Biochemist: The target is a phage protein from Morganellaceae.

Target sequence: MNMTQKTPWNPCQKAIQRVKDPLPIPTECHYCNGDVTIAHHENVFGKAYSKWPWLYICTECRAYVGMHPFTDIPLGTLADKATRNARMSGHRHFEEMRDKIGFERTDAYKFLAKRLGINFRKCHFGWFDIDTCYRAKEICENMIIKRGSNYE

Starting minibinder: NDDEDYSSYTERAFVPILKDIVKKGDLDAFMILMNQMIDVDFENEKNYKEAMSLQIEFVSKLSKEEKEELKKFAEEQGLTELFNKLLKAQ

Backbone model:
């Protein structure tokens, strides 16, 4: 056995230990209740890079999420295409708000979590469902507009 | 020890990978990494800015044909917002 090769079935323990607030391994898809399996990027995208080419994917609806490198810990919850777009759009508006307002990164996440009504420790775009992504985008857009009114 | 060689914080792992991708011009690797990074919450501002700068640099070096390939992948995988941001950032 080549015991030096790390895989999701033999992950790096130091990498696991560095993950803050790890999400549980998904076993059932929250969209369709289908089984979730580990898939290699080659089998999903027809290509792979050499570092950590693994993801969790629903065998039925094909929603997926990647893993923290060298771990079996998901980066977020399973997402379909619309949710992935919404996560990226929300995150982009969040970073734009940060740049324009001058928020320190932690303060910006605390602001967003408060407006969303969620625990700060759960305020990760990769954990958001699509509706939460849209609410996050709107919160950030409204904050930018408020700044542009010269109300400081 | 082998475990020490694999240990990294997630955002720290992506920056060296992006540097290698930019150096090699590896579009396939870039497309896959871009998909994986969508769910990464950067905590370190320097790491975030460096990762974004590397992505912008990579896209700036693509041929028109390569940009179309990247666009098609982004549309298929739900990454259009990121792709448009990277194209606009010149």
């Amino acid at each position: 056995m080549n015991m030096t090769q790390k895989t999701p079935w033999n992950p790096c323990q130091k990498a696991i230990q560095r993950v803050k607030d790890p999400l549980p391994i998904p076993t059932e898809c929250h969209y369709c209740n289908g089984d979730v399996t580990i898939a290699h990027h080659e089998n999903v995208f027809g290509k792979a890079y050499s570092k950590w080419p693994w993801l969790y994917i629903c065998t039925e609806c094909r929603a997926y999420v990647g893993m923290h490198p060298f771990t079996d810990i998901p980066l977020g919850t399973l997402a379909d295409k619309a949710t992935r777009n919404a996560r990226m759009s929300g995150h982009r508006h969040f970073e734009e708000m940060r740049d324009k307002i001058g928020f320190e990164r932690t303060d910006a996440y605390k602001f967003l979590a408060k407006r969303l009504g969620i625990n700060f420790r759960k305020c990760h775009f990769g954990w958001f469902d699509i509706d939460t992504c849209y609410r996050a985008k709107e919160i950030c857009e409204n904050m930018i507009i408020k700044r542009g009114s010269n109300y400081e | 020890n082998d475990d020490e060689d694999y240990s990294s914080y997630t955002e720290r792992a992506f920056v060296p990978i992006l540097k290698d991708i930019v150096k090699k011009g590896d579009l396939d690797a870039f497309m896959i990494l871009m998909n994986q990074m969508i769910d990464v919450d950067f905590e370190n501002e320097k790491n975030y800015k460096e990762a974004m700068s590397l992505q912008i640099e990579f896209v700036s070096k693509l041929s028109k044909e390569e940009k179309e390939e990247l666009k098609k992948f982004a549309e298929e995988q739900g990454l259009t917002e990121l792709f448009n941001k990277l194209l606009k950032a010149q």

Structural biologist: Every structure and effect on binding here is computed, not measured.

Biochemist: What does arginine in place of the binder's Glu81 do?

Structural biologist: Computed binding goes down. Glu81, in helix 5, forms a salt bridge with the target's Arg92 and rests against its Met88 and Ser89. Arginine loses these contacts and brings a positive charge near Arg92, which probably repels it.

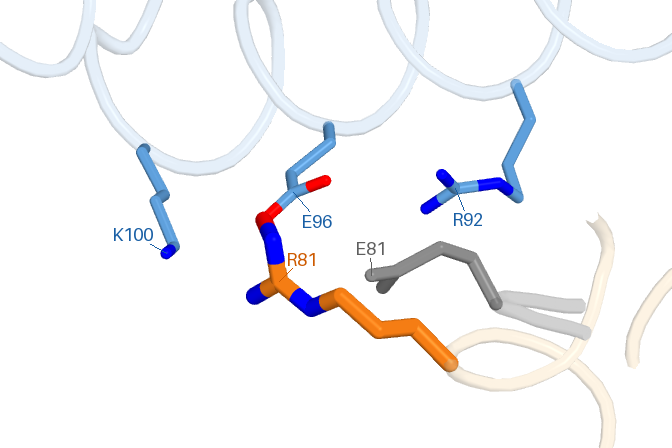
Arginine (orange) in place of Glu81 (gray), with the target's Arg92, Glu96 and Lys100 in blue. Each close-up shows one of several predicted models, with close polar atoms joined by dashes; the text counts only contacts that most of the models share.

Biochemist: And lysine in place of Tyr9, in helix 1?

Structural biologist: It is predicted to be tolerated. Tyrosine lies against the target's Arg18, while lysine finds no lasting partner, so that contact seems dispensable here. The starting design remains the template on which mutations are made.

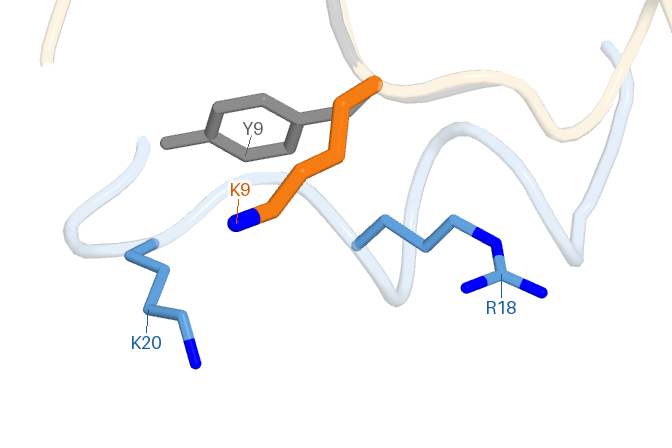
Lysine in place of Tyr9, with the target's Arg18 and Lys20.

Biochemist: What about leucine in place of Asn35, in helix 2?

Structural biologist: Predicted affinity is about the same. Leucine still touches the target's Phe45 and Tyr64 but loses the hydrogen bond to Tyr64, suggesting that filling this space is enough. The template keeps asparagine.

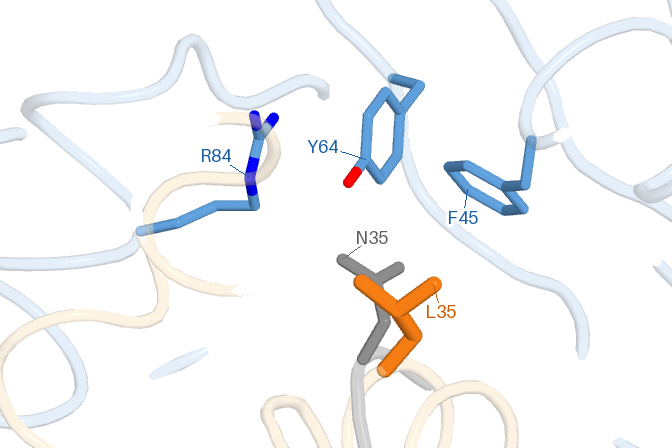
Leucine in place of Asn35, with the target's Phe45, Tyr64 and Arg84.

Biochemist: How does serine in place of Asp41 fare?

Structural biologist: Computed binding goes up, and this variant becomes the template. The loop residue stays against the target's His124 but no longer hydrogen-bonds to it. Elsewhere, binder Phe14 meets target Leu75, and binder Ile38 gains a backbone hydrogen bond to target His91. A smaller, neutral side chain may let the binder settle more closely.

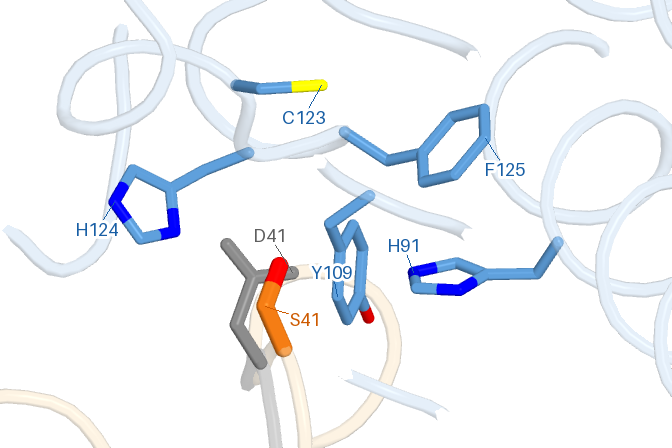
Serine in place of Asp41, with the target's His91, His124 and Phe125.

Biochemist: And asparagine in place of Ser7?

Structural biologist: It scores below the template. Either side chain only grazes the target from this loop, but binder Tyr9 loses a hydrogen bond to the backbone of target Pro69, and binder Phe14 leaves target Leu75. The cost may therefore be indirect.

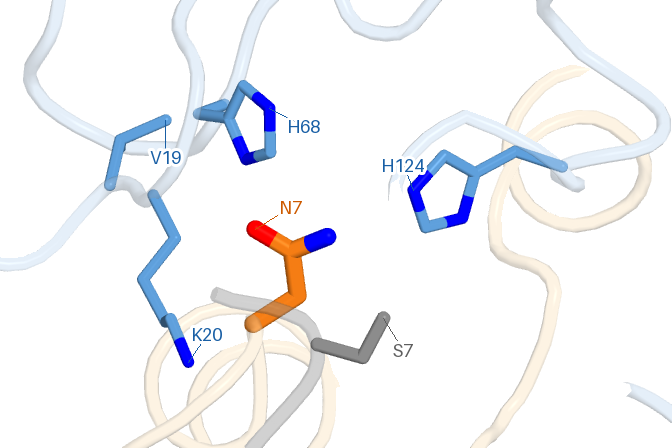
Asparagine in place of Ser7, with the target's Val19, Lys20, His68 and His124.

Biochemist: What happens with asparagine in place of Arg12, in helix 1?

Structural biologist: Predicted affinity is much lower. Arg12 sits near the target's Arg18, and removing that like charge would ordinarily help, so local chemistry doesn't explain the result. Asparagine has no stable partner, and binder Tyr9 loses contacts with target Ala15 and Pro69, hinting at a wider disturbance.

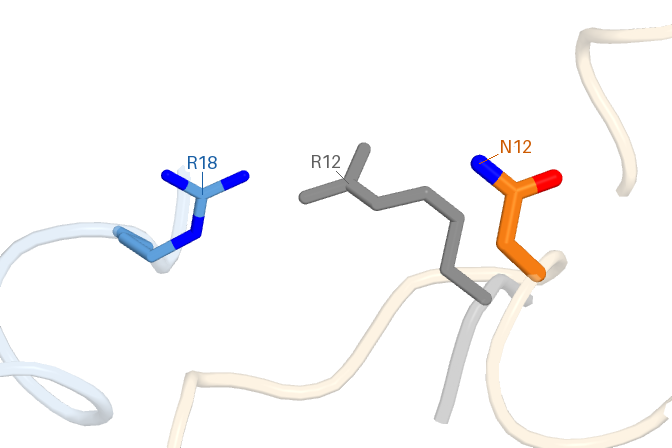
Asparagine in place of Arg12, with the target's Arg18.

Biochemist: And leucine in place of Ile38, in helix 2?

Structural biologist: That is predicted to be very damaging. Both residues press against the target's Arg84 and Met88, although the backbone hydrogen bond to its His91 disappears. The two side chains differ only in where they branch, so exact shape probably matters.

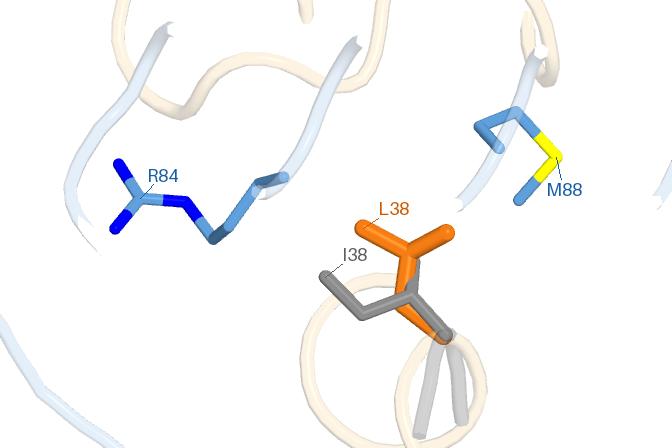
Leucine in place of Ile38, with the target's Arg84 and Met88.

Biochemist: What about tyrosine in place of Glu81?

Structural biologist: This variant is less likely to bind, by the model. Tyrosine spreads over the target's Met88, Ser89, Arg92 and His93, but cannot form the salt bridge. Together with the arginine variant, this suggests that a negative charge is worth more here than broader contact.

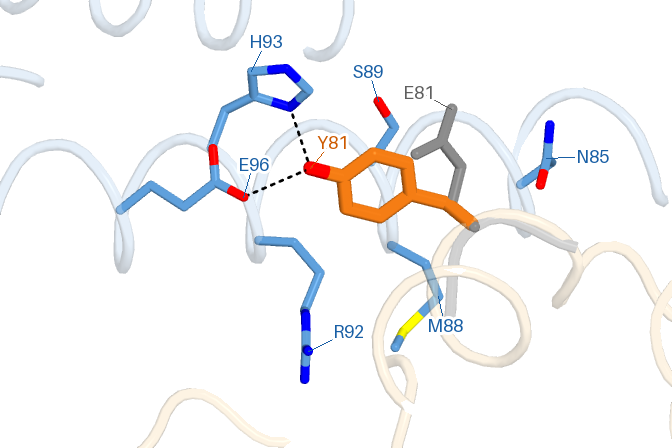
Tyrosine in place of Glu81, with the target's Met88, Ser89, Arg92 and His93.

Biochemist: And asparagine in place of Asp2?

Structural biologist: The mutation is predicted to be advantageous and joins Ser41 in the template. Aspartate, in the opening loop, only brushes the target's Lys20, and asparagine makes no persistent contact. The contacts don't account for the gain.

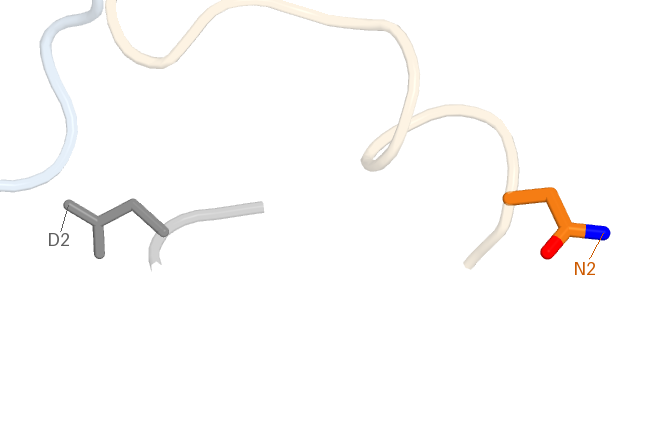
Asparagine in place of Asp2, with no target residue near enough to draw.

Biochemist: What does leucine in place of Asp39 do?

Structural biologist: Computed binding goes down sharply. From helix 2, Asp39 forms a salt bridge with the target's Arg87 and sits against its Leu75 and Gly126. Leucine, similar in shape but uncharged, keeps none of this, so the charge pair is probably an anchor.

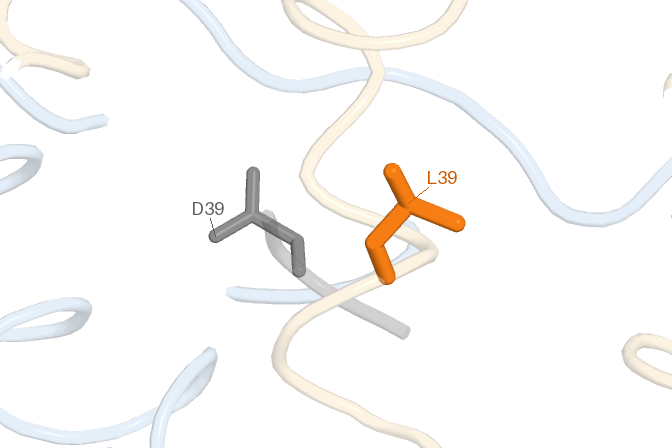
Leucine in place of Asp39, with no target residue near enough to draw.

Biochemist: And leucine in place of Ile32, in the same helix?

Structural biologist: Predicted affinity is lower. Isoleucine touches the target's His41 and Phe45. Leucine keeps Phe45 but trades His41 for the target's Lys47, Ala48 and Tyr49. Those extra neighbours apparently don't compensate for the altered fit.

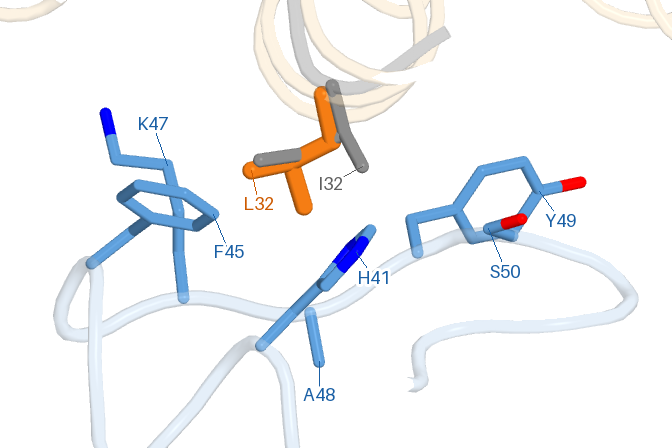
Leucine in place of Ile32, with the target's His41, Phe45, Lys47, Ala48 and Tyr49.

Biochemist: How about valine in place of Ile38?

Structural biologist: It scores far below the template. Valine retains the target's Arg84 and Met88 and adds its Arg87, so the contacts alone give no clear cause. Since leucine is also costly, I infer that this site needs both isoleucine's length and its branching.

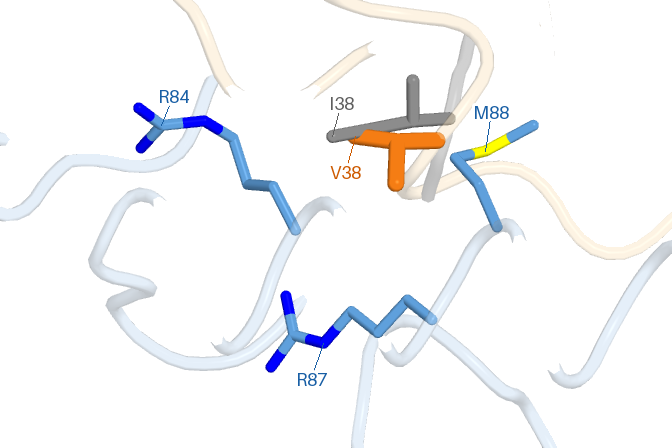
Valine in place of Ile38, with the target's Arg84, Arg87 and Met88.

Biochemist: And valine in place of Ile32?

Structural biologist: Predicted affinity is higher, and Val32 enters the template. It holds the target's His41 and Phe45 while adding its Lys47 and Ala48. Valine and isoleucine both branch close to the backbone, unlike leucine, so this site may prefer that shape in its more compact form.

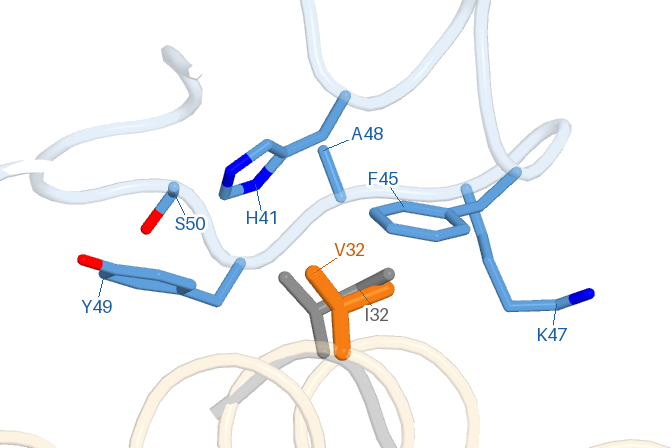
Valine in place of Ile32, with the target's His41, Phe45, Lys47 and Ala48.

Biochemist: What about serine in place of Thr80, in helix 5?

Structural biologist: Computed binding is essentially unchanged. Threonine only skims the target's Asn85, and serine has no regular partner, so the missing methyl group probably contributes little. Threonine stays.

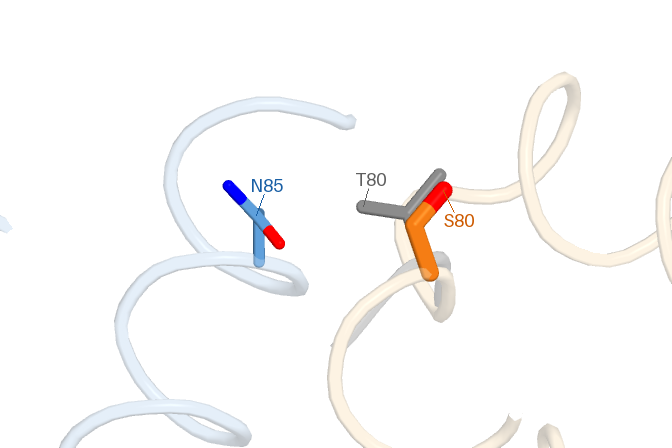
Serine in place of Thr80, with the target's Asn85.

Biochemist: And glutamate in place of Ile17, in helix 1?

Structural biologist: By the model, this variant is far less likely to bind. Isoleucine nestles against the target's Tyr49 and Lys51. Glutamate keeps only Tyr49, forming no salt bridge with the lysine, and the binder shifts on the target. The site seems to need a nonpolar surface.

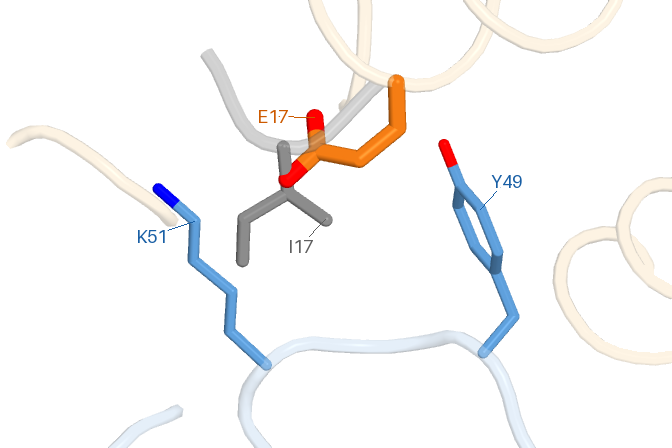
Glutamate in place of Ile17, with the target's Tyr49 and Lys51.

Biochemist: How does leucine in place of Phe14 fare?

Structural biologist: It scores below the template. From helix 1, phenylalanine spans the target's Pro69 and Leu75. Leucine touches only Pro69, probably because it lacks the ring's reach.

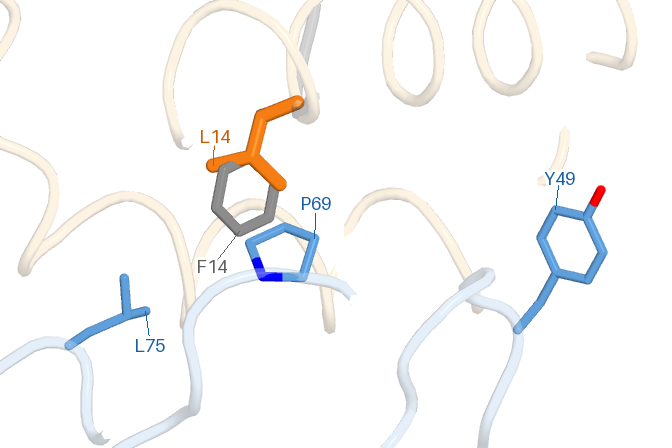
Leucine in place of Phe14, with the target's Tyr49, Pro69 and Leu75.

Biochemist: And glutamine in place of Ile17?

Structural biologist: Computed binding goes down steeply. As with glutamate, contact with the target's Tyr49 survives, its Lys51 is lost, and the binder moves. Glutamine is neutral, so the likely problem in both variants is the loss of isoleucine's hydrophobic fit.

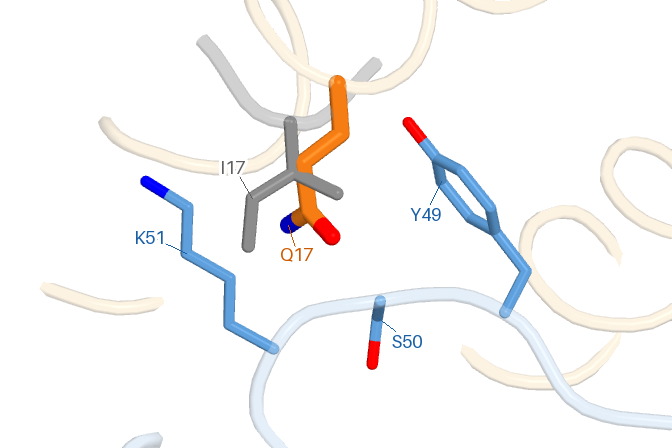
Glutamine in place of Ile17, with the target's Tyr49, Ser50 and Lys51.

Biochemist: Which design comes out best overall?

Structural biologist: The one with asparagine in place of Asp2, valine in place of Ile32 and serine in place of Asp41. Its predicted affinity is much higher than the starting design's, and its interface is modelled with confidence.

Final sequence: NNDEDYSSYTERAFVPILKDIVKKGDLDAFMVLMNQMIDVSFENEKNYKEAMSLQIEFVSKLSKEEKEELKKFAEEQGLTELFNKLLKAQ

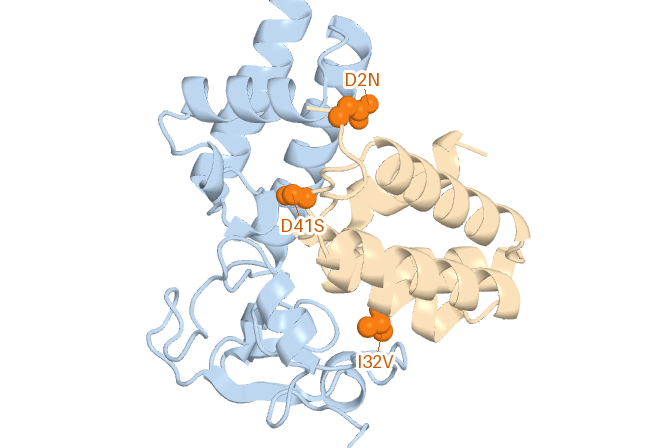
The final complex, with the target pale blue, the binder pale orange and the mutated side chains as orange spheres.

Biochemist: So what does this target want from a binder?

Structural biologist: The predictions favor closely fitted hydrophobic side chains: Phe14 across the target's Pro69 and Leu75, Ile17 against its Tyr49 and Lys51, Val32 beside its His41 and Phe45, and Ile38 on its Arg84 and Met88. They also favor acids facing its arginines, with binder Asp39 at target Arg87 and binder Glu81 at target Arg92.

Elsewhere on the binder, they prefer Asn2, Ser7, Arg12 and Ser41 for less obvious reasons, while positions 9, 35 and 80 each tolerate the one mutation tried. They argue against polar residues at 17, a smaller side chain at 14, leucine at 32 and removing either acid. Even conservative swaps need care, since both leucine and valine at 38 sharply lower predicted affinity.